# Side-chain edits in a minibinder against a Rap1a/Tai family immunity protein

Target sequence, from a Bradyrhizobium Rap1a/Tai family immunity protein: MLAHWGPAHAWNSASNLSGYCSTLIEELDKGVAPLSYRSVVCVTYFQGVGDALTKQAGANPASRCMADRYLNLDDLRHPRIFQEYLAKHPGRLDDVASDVIRDALEEACRQ

Starting sequence of the 80-residue binder: SEEEEEEVMEEVLRRFLRAGARLRRMKRDGEDWEEAFDEILEEALEDGLELVEEEGKLSPARARVMYRLQRHHLRKTLRA

Here is the predicted structure of the unmutated complex.
């Protein structure tokens, strides 16, 4: 049973990513050097999602609104949108993080 | 493994910490740290990427993310 769990399965959930991103947000808001492994994982994940969404870009409104291939470190808009979405949808915590991020950004970009 | 990746991250991090310390000394001493900022940090990145290539435990993408984070932090704190 436990032998089938790999690190990829454990950290790919929306809950796990939200925790990593909370560390990033806290470090940047407090002006603490963002040196933690958790912060690096958050940024790397969002850059991967952004890259995938950019490659799927076209007439999709979410893709145009989310055209940034890299996480904007000045405002951390995408991680904040993701966490706000999770607060409204606690049933999504065990879902694949990339799916939740896509849904969260599509909702925010629909306005 | 995650432990091996974290050890290499700490080694790469030391390059950025040394670069940051150098820039802070320049600012304290009234030197033009803004003019030197990109060169010093890019040199640290190049050194870190060379280490990553030698060790093979940390991806270049994560090392570049570490650079982005350190550059962002240092720029903000040095300008304050």
């Amino acid at each position: 049973m436990l032998a089938h769990w790999g690190p990829a399965h454990a950290w790919n959930s929306a809950s796990n990513l939200s925790g990593y991103c909370s560390t990033l947000i806290e470090e940047l808001d407090k002006g603490v050097a963002p040196l933690s492994y958790r912060s690096v994982v958050c940024v790397t994940y969002f850059q991967g999602v952004g890259d995938a969404l950019t490659k799927q870009a076209g007439a999709n409104p979410a893709s145009r609104c989310m055209a940034d291939r890299y996480l904007n470190l000045d405002d951390l808009r995408h991680p904040r949108i993701f966490q706000e979405y999770l607060a409204k949808h606690p049933g999504r915590l065990d879902d694949v993080a990339s799916d939740v991020i896509r849904d969260a950004l599509e909702e925010a970009c629909r306005q | 493994s995650e432990e091996e990746e974290e050890e290499v991250m700490e080694e790469v991090l030391r390059r950025f910490l040394r670069a940051g310390a150098r820039l802070r000394r320049m600012k304290r001493d009234g030197e033009d740290w803004e003019e030197a900022f990109d060169e010093i940090l890019e040199e640290a990145l190049e050194d870190g990427l060379e280490l990553v290539e030698e060790e093979g435990k940390l991806s270049p993408a994560r090392a570049r993310v570490m650079y982005r984070l350190q550059r962002h932090h240092l720029r903000k704190t040095l300008r304050a």

The site centered on a target helix carrying Y37, V40, V43, T44 and Q47, flanked by loops carrying P34, L35 and L73. The binder approached it with its first and third helices. All structures and binding effects described here were computed, not measured. Each step edited the working design, meaning the best binder up to that point, and was compared with it.

## Step 1: R62F and M66Q

Together, R62F and M66Q in helix 3 were predicted to boost binding, and both were kept. R62 had rested on target V40 and T44; F62 also reached V41, plausibly suiting this largely nonpolar patch better than a charged group. Q66 stayed against target V40, as M66 had. In helix 1, new hydrogen bonds joined E2 to target Y20 and E5 to target H9 and Y37. Neither edit could be credited alone.

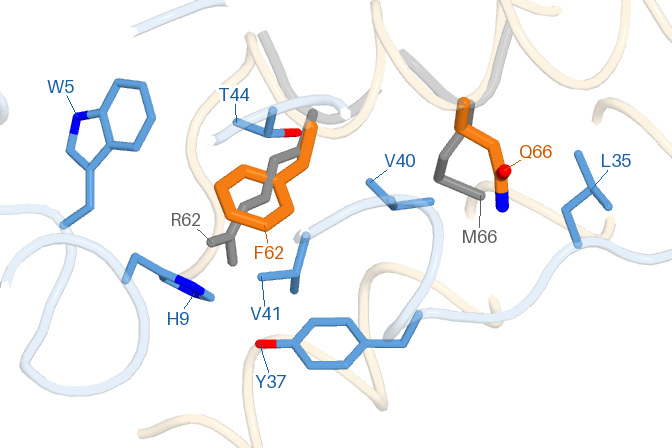
R62F and M66Q near target Y37, V40, V41 and T44, with old side chains gray, new ones orange and target residues blue. These views use one predicted model apiece and draw its polar contacts as dashes; a bond that most other predictions lack is treated as absent in the text.

## Step 2: A61R, V65S and Q70V

Predicted binding was much weaker with A61R, V65S and Q70V, which were discarded. No reliable binding mode emerged. In helix 3, V65 had covered target V40, V43 and T44, whereas A61 only grazed T44 and Q70 brushed P34 and L35. A small, polar serine at 65 may have given up the most, although the edits were not separated.

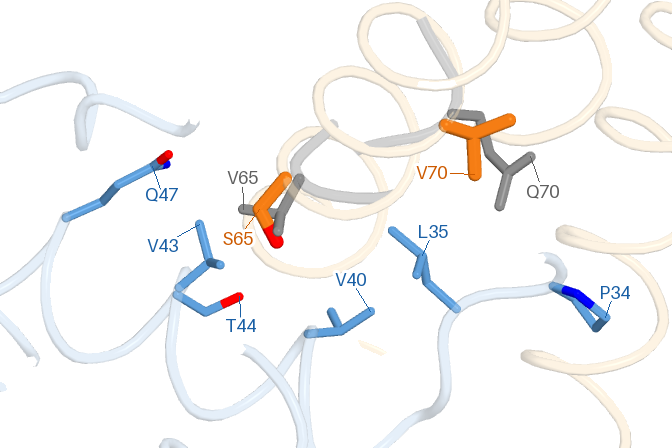
V65S and Q70V, laid onto the earlier design's pose, near target P34, L35, V40, V43 and T44.

## Step 3: R68I and H72V

The helix 3 pair R68I and H72V was computed to be highly unfavorable and was dropped. R68 had hydrogen-bonded to target Q47 and the L71 backbone while lying against Y70 and L73; H72 also met target L73. The variant could not be placed with confidence, perhaps because the shorter, branched replacements lacked both reach and hydrogen-bonding groups.

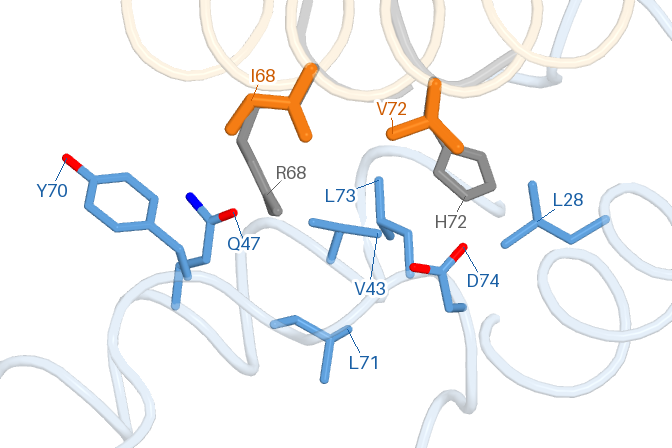
R68I and H72V, laid onto the earlier design's pose, near target Q47, Y70, L71 and L73.

## Step 4: E5F

E5F in helix 1 was predicted to diminish binding, so glutamate stayed. The phenyl ring still touched target Y37 but could not reproduce the hydrogen bonds to H9 and Y37. Binder E2 also lost its hold on target Y20 and Y37, suggesting that polar contacts helped seat this end of the helix.

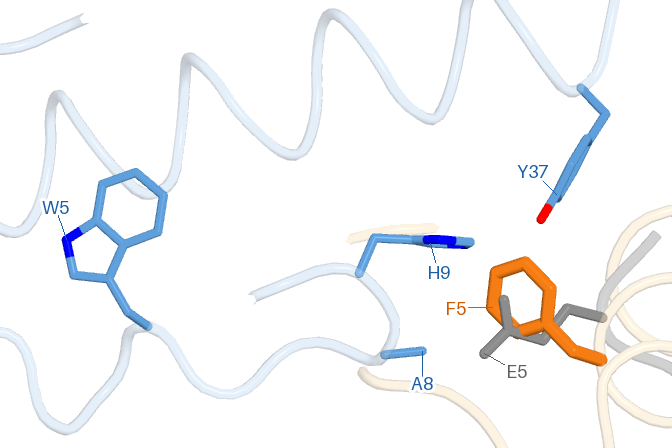
E5F beside target H9 and Y37.

## Step 5: E2Q, Q66S and R68A

Combining E2Q, Q66S and R68A left predicted binding far weaker, and none was retained. The edits altered the partner of target Y20 at position 2, shortened the side chain over target V40 at 66, and removed the arginine that bonded to target Q47 and L71. With no dependable model of the complex, the loss could not be apportioned.

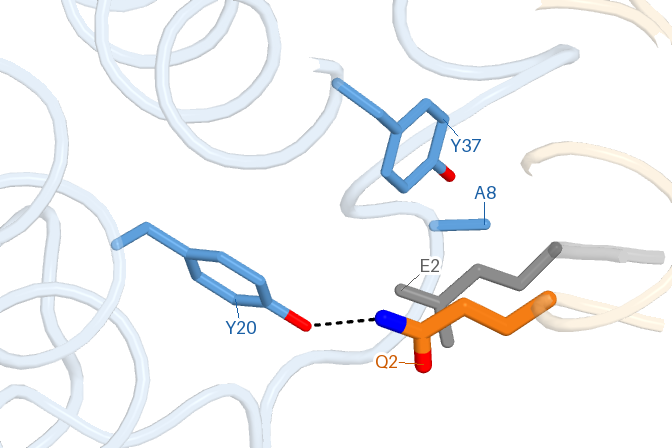
E2Q near target Y20 and Y37.

## Step 6: S59T and L69F

S59T with L69F was computed to be strongly unfavorable, and the working design stood. Loop residue S59 had made no consistent target contact, while L69 in helix 3 had nestled among target L35, V40, V43 and L73. The variant's placement was uncertain. A rigid ring may have fitted poorly there, though an effect of S59T could not be excluded.

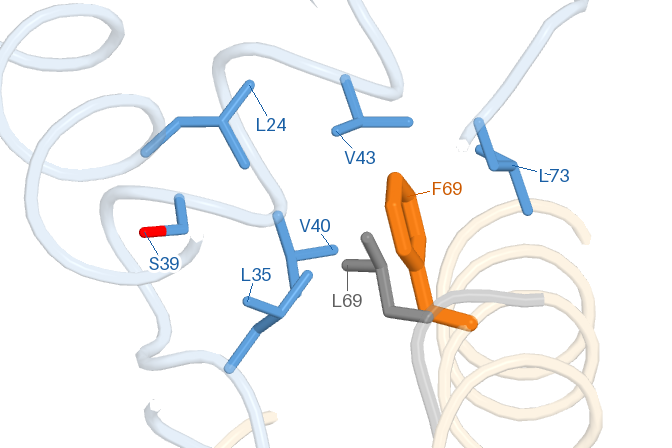
L69F among target L35, V40, V43 and L73.

## Step 7: F62M

Predicted binding was stronger with F62M, which entered the working design. Methionine preserved the contacts with target V40, V41 and T44 and added Y37, while binder Q66 gained a hydrogen bond to the target L35 backbone. A flexible nonpolar chain probably followed this surface more closely than the ring had.

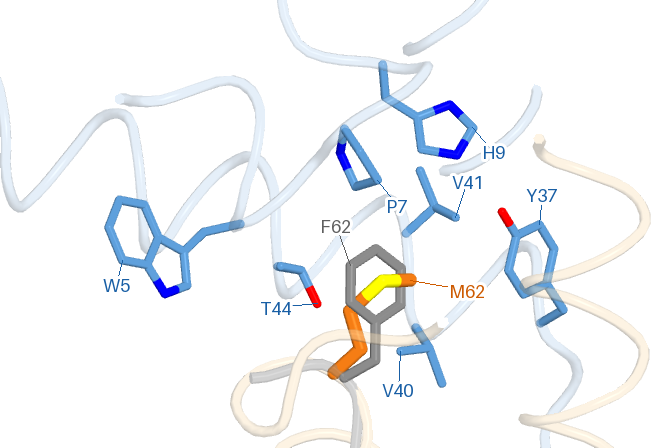
F62M against target Y37, V40, V41 and T44.

## Step 8: L69R

L69R was predicted to diminish binding sharply and was rejected. Leucine had contacted target L35, S39, V40, V43 and L73, whereas the arginine variant found no convincing orientation. A long, charged side chain was probably ill suited to so nonpolar a recess.

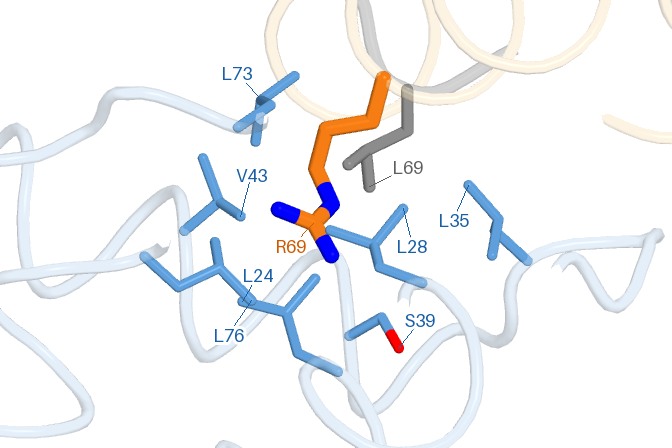
L69R, laid onto the earlier design's pose, near target L35, S39, V43 and L73.

## Step 9: E2D and M62D

With E2D and M62D, predicted binding became much weaker, so both were set aside. The shorter D2 lost target Y20 and Y37. D62 touched target V40 and hydrogen-bonded to T44 but gave up Y37 and V41. Binder V65, Q66 and R68 also lost contacts, with target T44, L35 and L73 respectively. The new hydrogen bond apparently could not offset the combined losses.

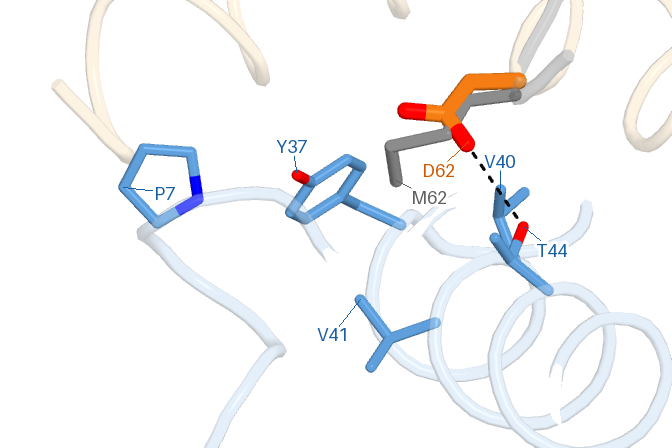
M62D near target Y37, V40, V41 and T44.

## Step 10: E5Q and L17G

Two helix 1 edits, E5Q and L17G, were computed to be very unfavorable together and were not adopted. Q5 only skimmed target Y37, without glutamate's hydrogen bond, and the bond from binder E2 to target Y20 disappeared. G17 lost leucine's contact with target P34 and may also have loosened the helix. Either edit could have contributed.

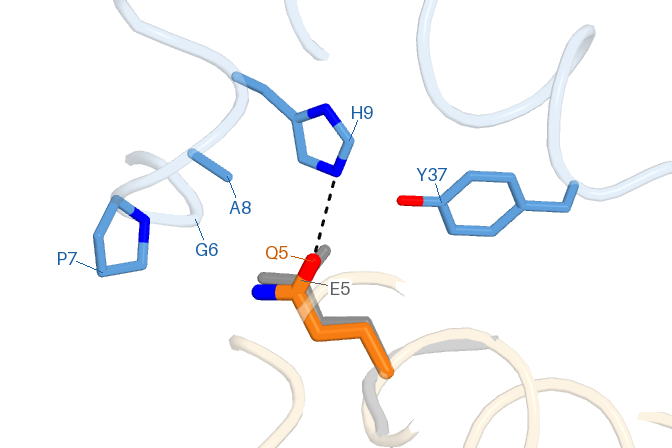
E5Q near target H9 and Y37.

## Step 11: E5V

E5V was predicted to diminish binding and went no further. Valine lay against target Y37 but could not hydrogen-bond to it, and the bonds from binder E2 to target Y20 and from Q66 to the target L35 backbone were lost. As with phenylalanine, nonpolar contact seemed an inadequate substitute.

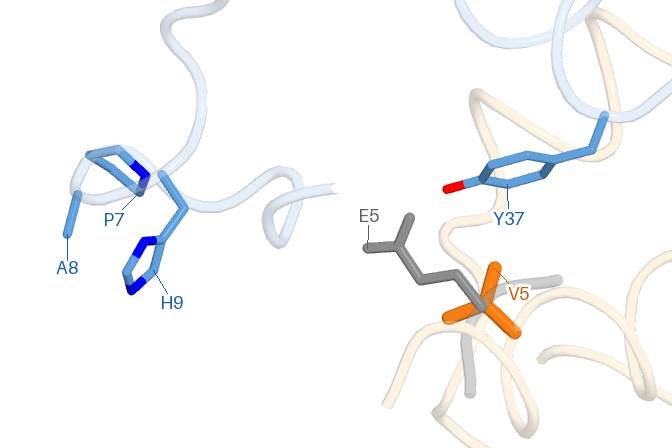
E5V beside target Y37.

## Step 12: L69K

For L69K, predicted binding was far weaker, and leucine remained. No credible complex was obtained. Like arginine, lysine would have brought a long, charged chain among target L35, V40, V43 and L73, reinforcing the inference that this recess preferred a compact nonpolar residue.

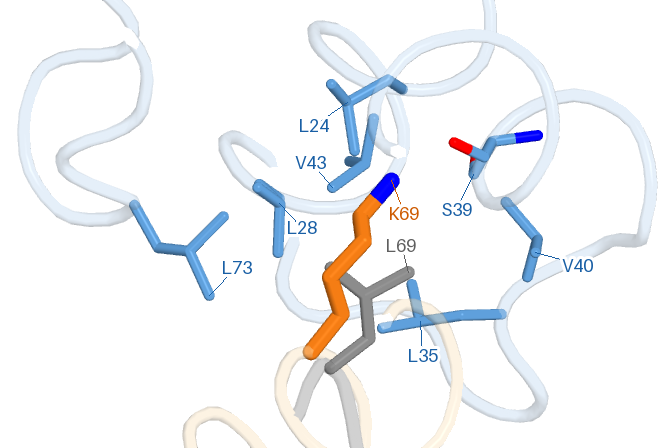
L69K, laid onto the earlier design's pose, near target L35, V40, V43 and L73.

## Step 13: R68Y

R68Y was computed to be markedly unfavorable and was discarded. Tyrosine nevertheless kept both the hydrogen bond to the target L71 backbone and the contact with L73, so the contacts did not explain the result.

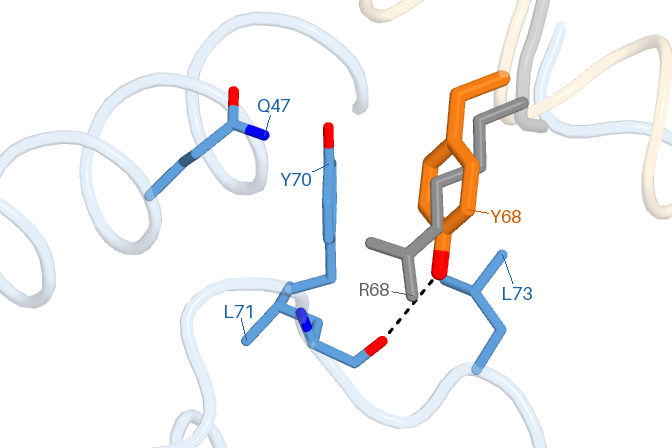
R68Y near target L71 and L73.

## Step 14: E6G

Predicted binding was weaker after E6G in helix 1, which was not kept. E6 had leaned on target Y37; glycine scarcely reached it, and binder E2 again lost its bond to target Y20. Reduced cover of the ring, a more flexible helix, or both may have been responsible.

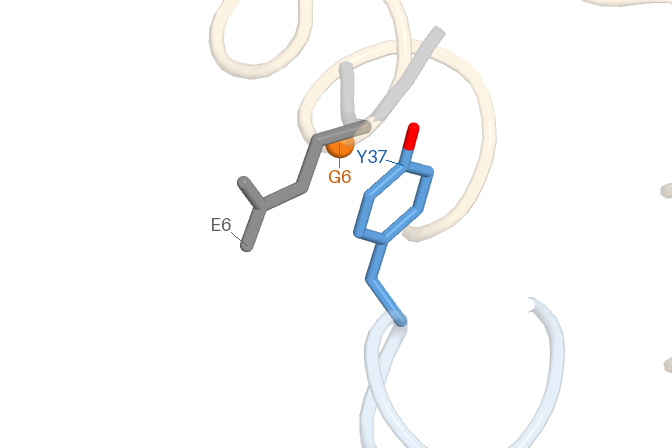
E6G beside target Y37.

## Step 15: E5L

E5L was predicted to diminish binding greatly, leaving the working design unchanged. Leucine made only glancing contact with target Y37 and no hydrogen bond. Binder M62 also lost Y37, and E2 and Q66 lost their bonds to target Y20 and L35. Every replacement of E5 had thus broken the bonds to both target tyrosines, suggesting that these interactions were coupled.

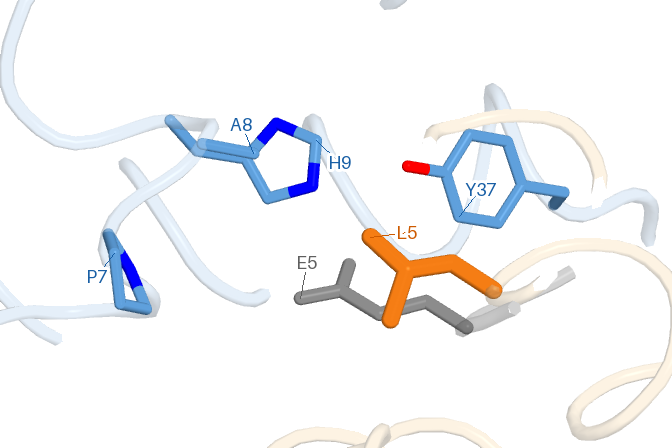
E5L beside target Y37.

## Step 16: H72K

H72K was computed to be unfavorable, so histidine was retained. H72 had touched target L73 and D74; lysine kept only D74 and formed no salt bridge despite the opposite charges. Binder R68 lost its bond to target L71, and L69 lost target S39 and V40. The ring's contact with L73 may have helped position this part of helix 3.

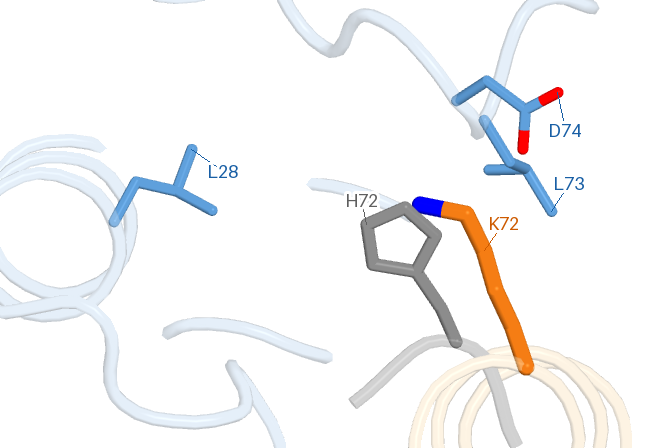
H72K near target L73 and D74.

## Step 17: V8L, A61R and Q70M

The combination of V8L, A61R and Q70M was predicted to boost binding and was carried forward. A61 had lacked a consistent partner, but R61 extended along target T44 and Q47, hydrogen-bonding to Q47 and forming a salt bridge with D51. M70 settled against target L35, which Q70 had merely brushed. Position 8 in helix 1 stayed clear of the target.

Elsewhere, binder L13 moved from target P34 to L35, H72 gained a hydrogen bond to target D74, and R68 lost target L71 and L73. The new bonds made R61 a plausible contributor, but it was never tested alone, and it had also been part of the much poorer variant in step 2.

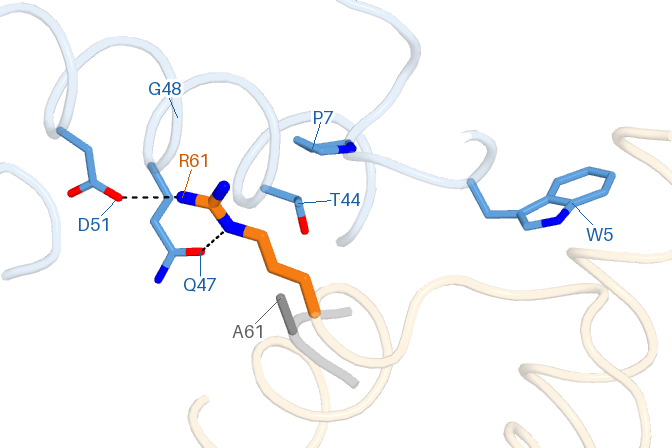
A61R near target T44, Q47 and D51.

## Step 18: K57R and H73W

Predicted binding was essentially unchanged by K57R and H73W, and neither was adopted. Loop position 57 had no lasting target contact with either side chain. In helix 3, W73 kept histidine's contact with target A33 and added L28 and P34, but the wider coverage brought the pair no evident advantage.

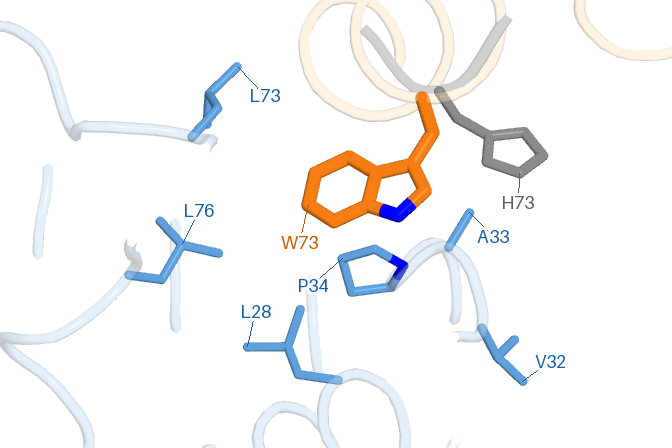
H73W near target L28, A33 and P34.

## The final design

The best design came from step 17 and differed from the start by V8L, A61R, R62M, M66Q and Q70M. Its predicted binding was far stronger than the starting design's, and its interface was modelled with confidence.

Final sequence: SEEEEEELMEEVLRRFLRAGARLRRMKRDGEDWEEAFDEILEEALEDGLELVEEEGKLSPRMARVQYRLMRHHLRKTLRA

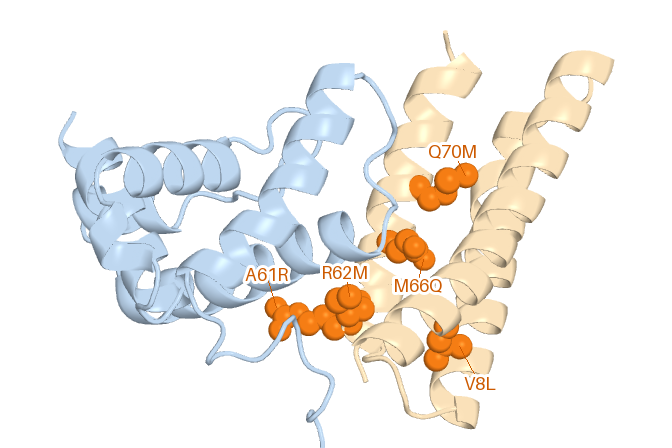
The whole final complex, with the target pale blue, the binder pale orange and side chains that differ from the start as orange spheres.

## What the target wants from a binder

The predictions favored a nonpolar center over target V40, V41, V43 and T44, supplied by methionine at binder position 62, valine at 65 and leucine at 69. Methionine outperformed phenylalanine at 62, and positive charges at 69 were highly unfavorable. Binder M9, L13 and M70 extended this cover across target Y37 and L35.

Around that center, they favored specific polar partners. Binder E2 and E5 bonded to target Y20 and Y37, with E6 lying against Y37. Binder Q66 bonded to the target L35 backbone, R61 to target Q47 and D51, and H72 and K76 to target D74. Of these, E5, E6 and H72 had support from single edits.

The predictions argued against nonpolar residues at 5, glycine at 6, lysine at 72 and tyrosine at 68, where every variant lacking arginine fared much worse even though R68 was outside the final interface. Serine at 65, aspartate at 2 or 62, glycine at 17 and phenylalanine at 69 also warranted caution, although each was tested only alongside other edits.